# Side-chain substitutions in a minibinder against a fish V-set domain

A surface that mixes aromatic and aliphatic side chains with carboxylates poses a chemical problem: a binder must cover the nonpolar groups without leaving the acids buried and unpaired. The target here, an immunoglobulin V-set domain-containing protein from Perciformes, presented such a surface to an 81-residue minibinder. All structures and binding effects were computed with a model, and none was measured.

Target sequence: MESKGSMLKLSLCHLLLSFSVSSAGSFVVNVTQSWYHAEENHNISLEWMFPTSTDPSPNALYVSCEMLINQTHSLMFHLYEGVEVPELQDKRFAGRVQWDKDVLREGRLRLHISRLQTNDSGLYWCEVDTSYGKNYKECHLNVTAVKDR

Starting binder: MVELRGGGYRIRLSRPDASSSRPEFARDPRRRRIEVEPPNGRPFVVRHVAVPADADPDALVDEIVALARRILDRIVAARAQ

Predicted starting complex, target first:
């Protein structure tokens, strides 16, 4: 998010639309949990929530989700105009990330990560950009080793 | 902000939003938000990536344009179904 300049442009457009239709106001992205916990070799679902009540078209939806650990950035998931772009995904996630298209229209970005490893632990964040605004939210994933297995 | 051009595209590199309350997101000073404007399309964010300080601008433009073309081709193919 560029960041104040882009927010100002969106705010101005939003102001003009407010004379004609009800609008969402500030664009907020939330998570279902600030911390997720799982054991290695299990699966987890991470979920972000954002306003979407009147967007009939996926063409206005852009999503970028990354894992951050120390100074390393690993792209986990990317949508451009509602279409997944696996070309951008870090190979560490190859074949392990699925998303629910059905709940996306309800403003819920649900990502399923399978075959968890302890080095999947870290900070995850998603930036969501829609015709109503853009914002981001982070959450933490802690994957613990399974002893004696 | 830096603007580059190639293949009819405009490419803008900016720092990620510094007003964010997320120190972890802004930790890498080489990280850039890459926004691409196609010749006849709306600008879109391709990714946030670390850009080496010694990166060749022409090679960077070529890579970004090629990536943007692959993404747009995928969109067209998805819409044809």
């Amino acid at each position: 998010m560029e960041s104040k300049g882009s927010m100002l442009k969106l705010s101005l457009c939003h102001l003009l639309l407010s004379f004609s239709v009800s609008s969402a106001g500030s664009f907020v992205v939330n998570v279902t949990q600030s911390w997720y916990h799982a054991e290695e070799n299990h699966n987890i679902s991470l979920e972000w929530m954002f306003p979407t009540s009147t967007d009939p078209s996926p063409n206005a939806l852009y999503v970028s989700c990354e894992m951050l650990i120390n100074q390393t950035h690993s792209l986990m998931f990317h949508l451009y105009e509602g279409v997944e772009v696996p070309e951008l995904q870090d190979k560490r996630f190859a074949g392990r990330v699925q998303w629910d298209k059905d709940v996306l229209r309800e403003g819920r970005l649900r990502l399923h990560i399978s075959r968890l490893q302890t080095n999947d632990s870290g900070l995850y964040w998603c930036e969501v950009d829609t015709s109503y605004g853009k914002n981001y939210k982070e959450c933490h994933l802690n994957v613990t080793a399974v002893k004696d297995r | 902000m830096v603007e580059l051009r190639g293949g009819g595209y405009r490419i803008r590199l900016s720092r990620p939003d510094a007003s964010s309350s997320r120190p972890e997101f802004a930790r890498d000073p080489r990280r850039r938000r890459i926004e691409v404007e196609p010749p006849n399309g709306r600008p879109f964010v391709v990714r946030h990536v670390a850009v080496p300080a010694d990166a060749d601008p022409d090679a960077l433009v070529d890579e970004i344009v090629a990536l943007a073309r692959r993404i747009l081709d995928r969109i067209v193919a998805a819409r044809a179904q």

Target residues are labeled as such throughout; all others belong to the binder. In the starting model, binder helix 1 lay against target Y80 and the V83–L88 stretch, while a binder loop reached target W125 and Y136. Each variant was compared with the working design, the best one up to that point.

## 1. S19R and S21T

This pair of loop substitutions was predicted to improve binding and was carried forward. S19 had lacked a steady contact, whereas R19 packed on target W125 and formed a salt bridge with target E127. T21 lost the backbone hydrogen bond from S21 to target Y136. The pose also shifted, bringing R42 against target Y62, Y80 and D129, so the gain could not be assigned to one contact.

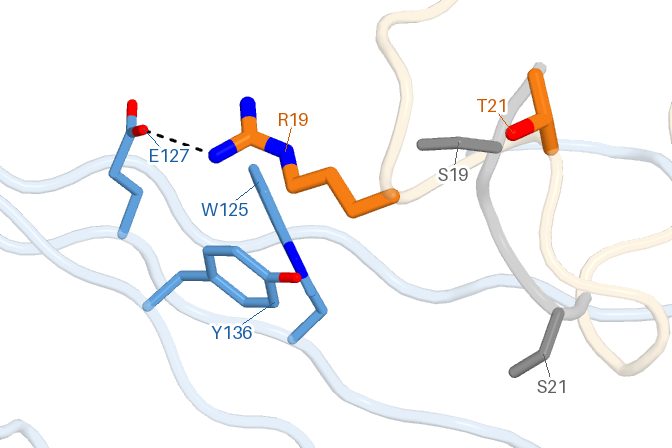
S19R and S21T near target W125, E127 and Y136, with the old binder laid onto the new pose (old side chains gray, new ones orange, target residues blue). Dashes in these pictures mark polar contacts in a single prediction; a bond that most other predictions lack is treated as absent in the text.

## 2. R31I and H48Y

Together, these strand substitutions were computed to be unfavorable. R31 had hydrogen-bonded to the backbone of target H73, while H48 had packed on that residue and hydrogen-bonded to target E66. Isoleucine has no side-chain donor, and tyrosine places its donor farther out. The variant could not be placed reliably, leaving the cause uncertain.

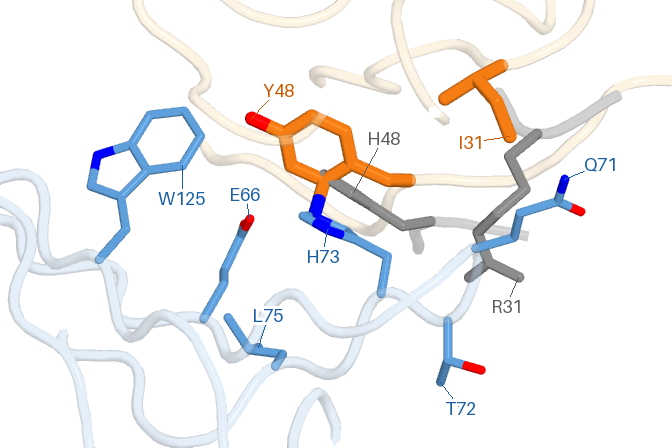
R31I and H48Y near target E66, H73 and L75.

## 3. R19Y, E24I, R42E and F44D

The combination was predicted to impair binding severely. It removed the arginines paired with target E127 and D129, altered a loop residue that grazed target L68, and replaced the strand phenylalanine packed on target Y80 and L88. No dependable pose emerged, but new carboxylates near an acid and a nonpolar patch were plausible liabilities.

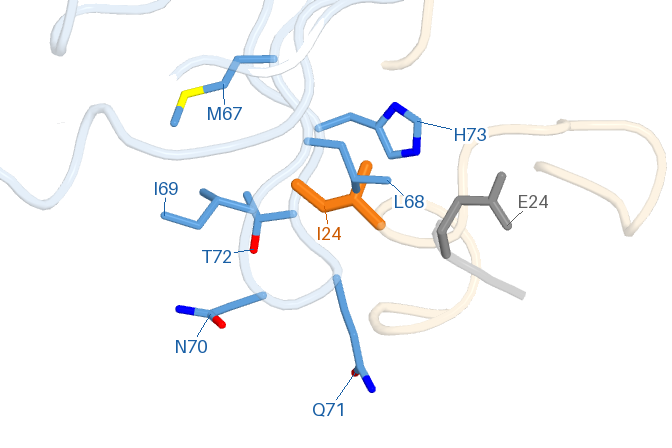
E24I beside target M67–H73, with the variant laid onto the earlier pose.

## 4. H48F and I71F

A large loss of binding was predicted for these two phenylalanines. H48F removed the hydrogen-bonding group facing target E66, and I71F put a bulky ring where helix 1 had met target V85, E87 and L88. Lost polarity or crowding could have been responsible, although the binder's placement was too uncertain to tell.

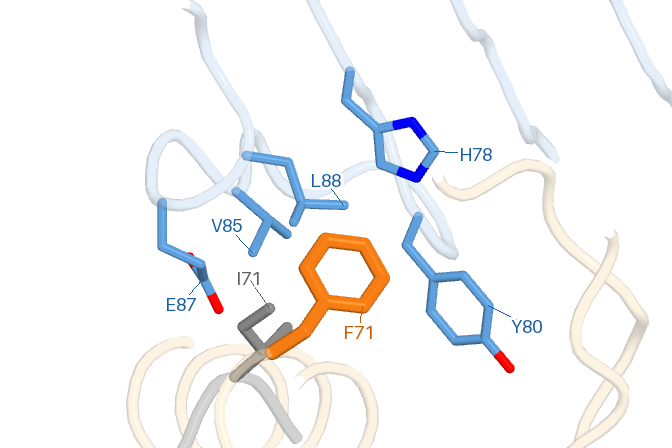
I71F near target H78, Y80, V85, E87 and L88.

## 5. R42H

This single loop substitution was computed to be favorable and entered the working design. Histidine kept the packing on target Y62 and the backbone hydrogen bond to target Y80, replaced the salt bridge to target D129 with a hydrogen bond, and added packing on target Y80. A compact polar ring probably suited the two tyrosines while still satisfying the acid.

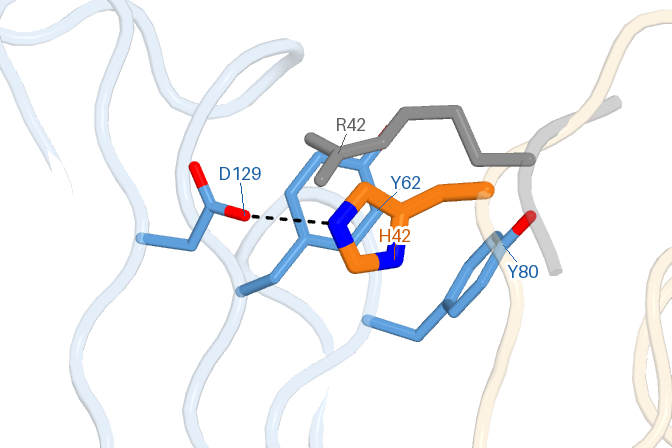
R42H with target Y62, Y80 and D129.

## 6. R22Q, F25L, P38Y and R79M

These substitutions were computed to be strongly unfavorable. R22, F25 and P38 had made only glancing contacts from loops, while helical R79 had hydrogen-bonded to target N59, a role methionine cannot fill. With no trustworthy pose for the variant, those modest contacts did not explain so large a loss.

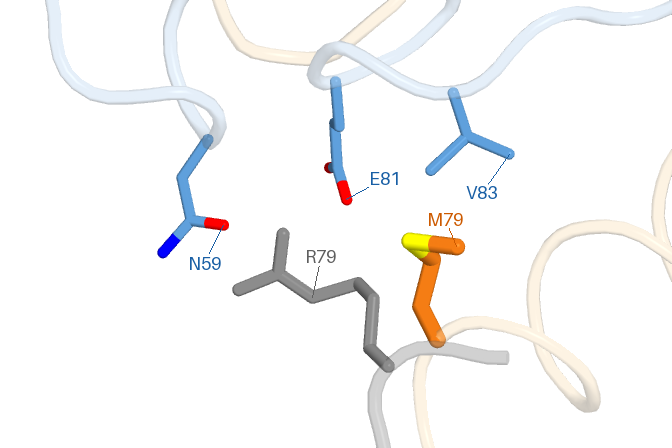
R79M near target N59, E81 and V83, with the variant laid onto the earlier pose.

## 7. D17H, R19M, I71V and R79S

Predicted binding was essentially unchanged, and the set was not retained. H17 packed on target W125 and Y136, which improved on the marginal contact of D17, and residue 19 moved from target Y136 to target L123 and E138. The shorter V71 lost target L88, which L67 picked up, and S79 no longer reached target N59. Gains and losses may have canceled.

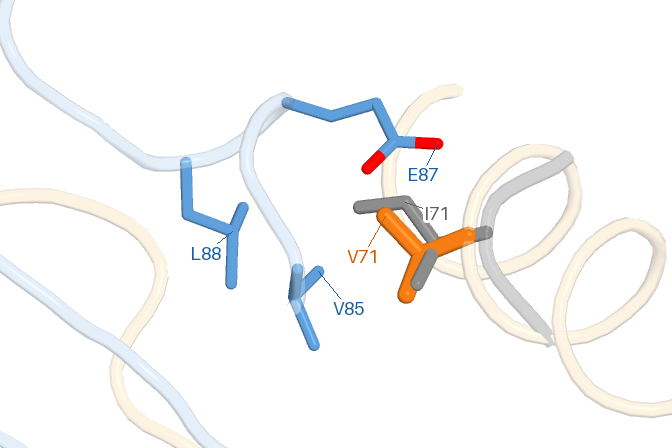
I71V beside target V85, E87 and L88.

## 8. R31I and H42R

This pair was predicted to impair binding sharply. I31 lost the light contact of R31 with target H73, and R42 lacked the histidine's packing on target Y80 and hydrogen bond to target D129. The pose shifted, separating F44 from target L88 and V45 from target L75. The result agreed with variant 5, although R31I may have contributed.

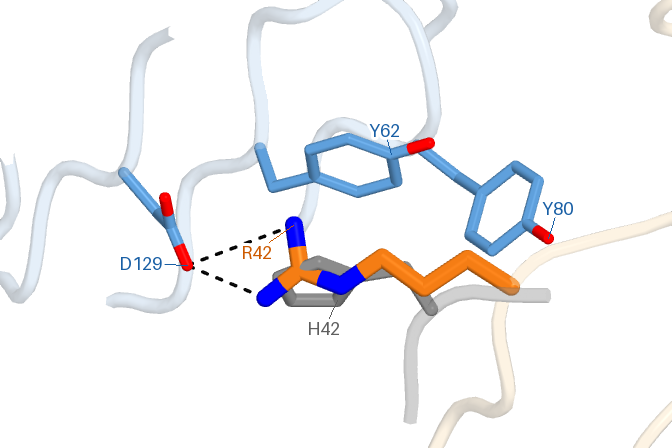
H42R with target Y62, Y80 and D129.

## 9. I75L and R79K

These helix substitutions were computed to be about neutral and were set aside. Leucine packed on target Y80 and V83 as isoleucine had. Lysine kept the hydrogen bond to target N59 and added a salt bridge to target E81, while H48 lost a hydrogen bond to target H73. Similar chemistry appeared to serve equally well here.

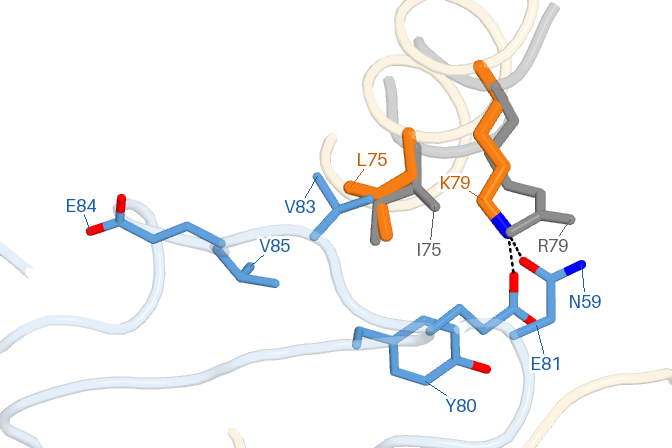
I75L and R79K near target N59, Y80, E81 and V83.

## 10. R19S, T21S, P38A and H48E

Binding was predicted to be much weaker with this set. None of the new residues made a steady contact, whereas R19 had packed on target Y136 and H48 had engaged target E66 and H73. In the shifted pose, H42 also lost its contacts with target Y80 and D129. Repulsion between E48 and target E66 was one possible cause.

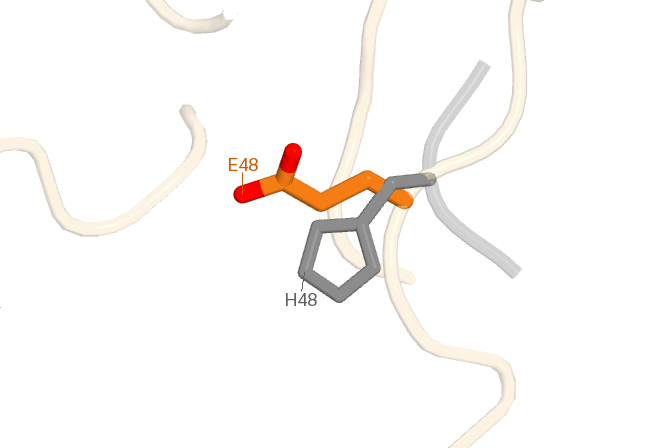
H48E, with the old binder laid onto the new pose and no target residue close enough to draw.

## 11. E24V and I75V

The two valines were predicted to improve binding and were adopted. V24 gave up the packing of E24 on target Q71, while V75 still packed on target Y80 and V83. A78 gained contact with target V83, and R19 regained its salt bridge to target E127. The smaller residue 75 may have let the helix settle, or removing a carboxylate may have helped against an acidic surface.

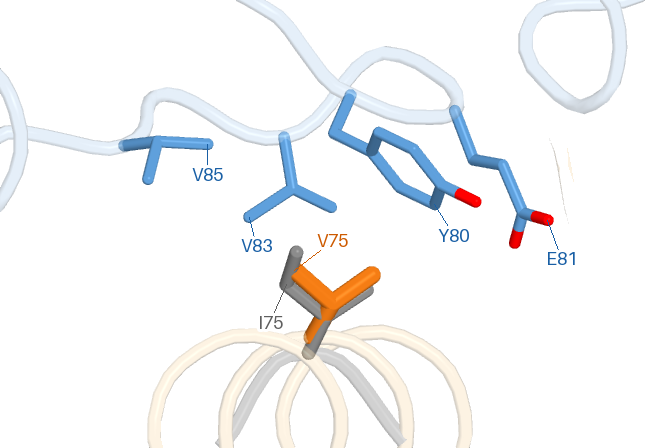
I75V near target Y80, E81, V83 and V85.

## 12. A18G and L72V

This pair was computed to be markedly unfavorable. Loop position 18 had no steady contact before or after, but helical L72 had packed on target Y80, which valine only brushed. R19, H48 and R79 also lost contacts. Shortening residue 72 was the likelier cause, although it was not tested alone.

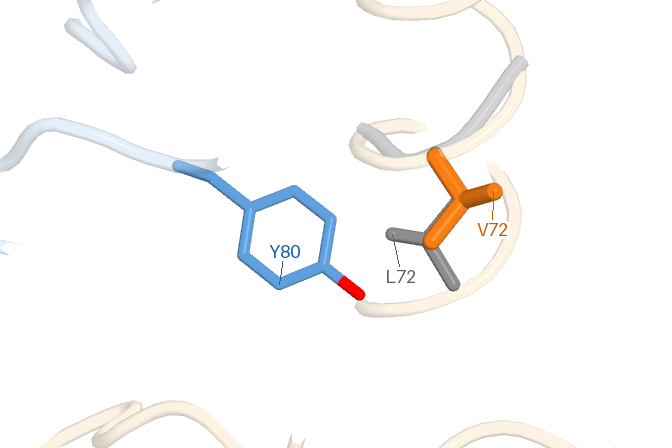
L72V beside target Y80.

## 13. R22I

R22I made little difference to predicted binding and was not kept. Isoleucine packed on target L123 and W125, where the loop arginine had made no steady contact. Added nonpolar contact was thus insufficient by itself.

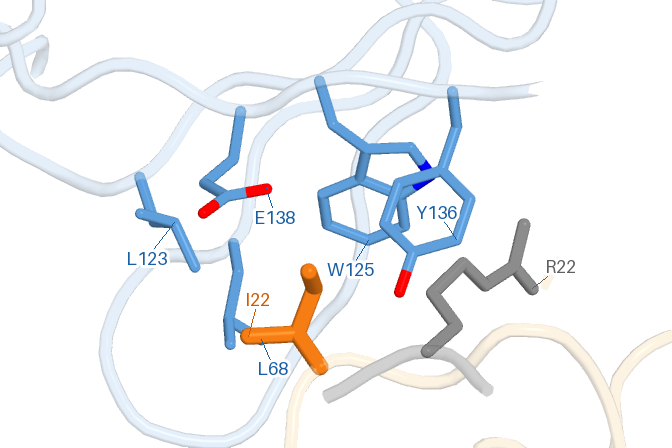
R22I near target L123, W125 and Y136, with the old binder laid onto the new pose.

## 14. A18G, S20G, R30D and P52D

These loop substitutions were computed to be favorable and were carried forward. None of the positions contacted the target steadily before or after, and R19 lost its salt bridge to target E127, so the contacts did not explain the gain. Altered loop conformation was one possibility. The presence of A18G here strengthened the case against L72V in variant 12.

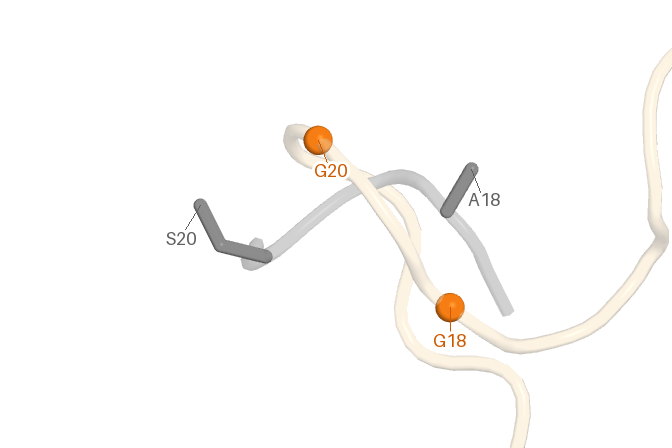
A18G and S20G, with no target residue close enough to draw.

## 15. R22I and A53D

In combination, these substitutions were predicted to impair binding. R22 had by now come to pack on target W125 and pair with target E127, despite the like charge of target K134 nearby. I22 made no steady contact, nor did position 53 in either form. The contrast with variant 13 suggested that arginine's value depended on the surrounding loop, though A53D could also have mattered.

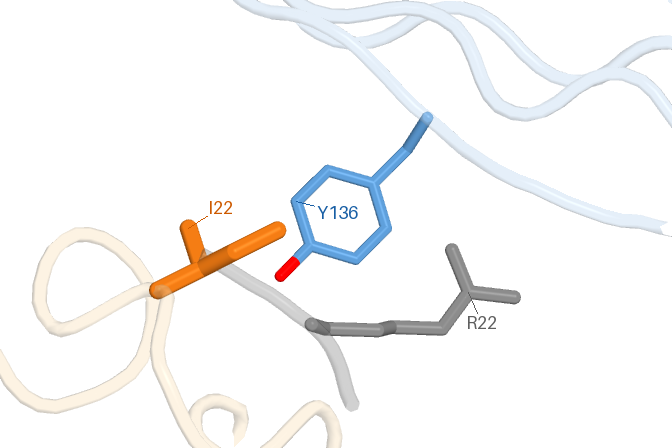
R22I near target Y136, with the old binder laid onto the new pose.

## 16. F25L, D28N, H42R and V45L

The model predicted weaker binding for this set. L25 lost the phenylalanine's packing on target L123 and E138, and L45 moved from target L75 and H78 to target E66, which lost its hydrogen bond with H48. R42 again failed to pack on target Y80. Its salt bridge to target D129 and a hydrogen bond from N28 to the backbone of target Q71 apparently did not compensate.

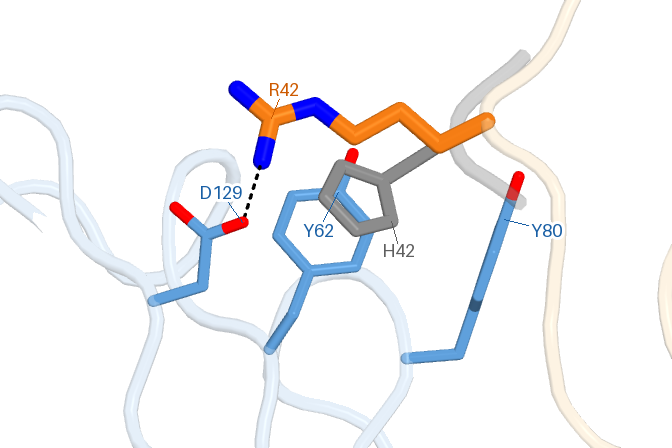
H42R with target Y62, Y80 and D129.

## Final design and target preferences

Variant 14 was the best overall, with a confidently modeled interface and far better predicted binding than the start. It carried A18G, S19R, S20G, S21T, E24V, R30D, R42H, P52D and I75V.

Final binder: MVELRGGGYRIRLSRPDGRGTRPVFARDPDRRRIEVEPPNGHPFVVRHVAVDADADPDALVDEIVALARRILDRVVAARAQ

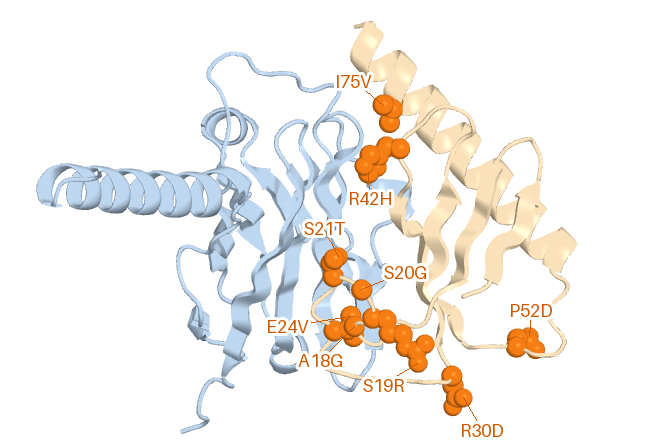
The final complex, with the target pale blue, the binder pale orange and side chains that differ from the start shown as orange spheres.

The predictions favored enclosing target Y80 with H42, F44, L72 and V75. Histidine at 42, which also engaged target Y62 and D129, was the only improvement isolated by a single substitution. Along the helix, aliphatic residues at 71 and 75 suited target V83–L88, with some latitude in size. On the strand, V45 covered target L75 and H78, and H48 offered a polar ring to target E66 and H73. In the loop, R22 and F25 covered target W125 and L123, while R22, R33, R74 and R79 paired with target E127, E66, E87 and E81, respectively.

Changes to avoid, on evidence from combined substitutions, were acids at 42, 44 or 48, larger rings at 48, phenylalanine at 71 and a shorter side chain at 72. Overall, the predictions favored close packing around target Y80, with hydrogen-bond donors or cations facing the surrounding acids.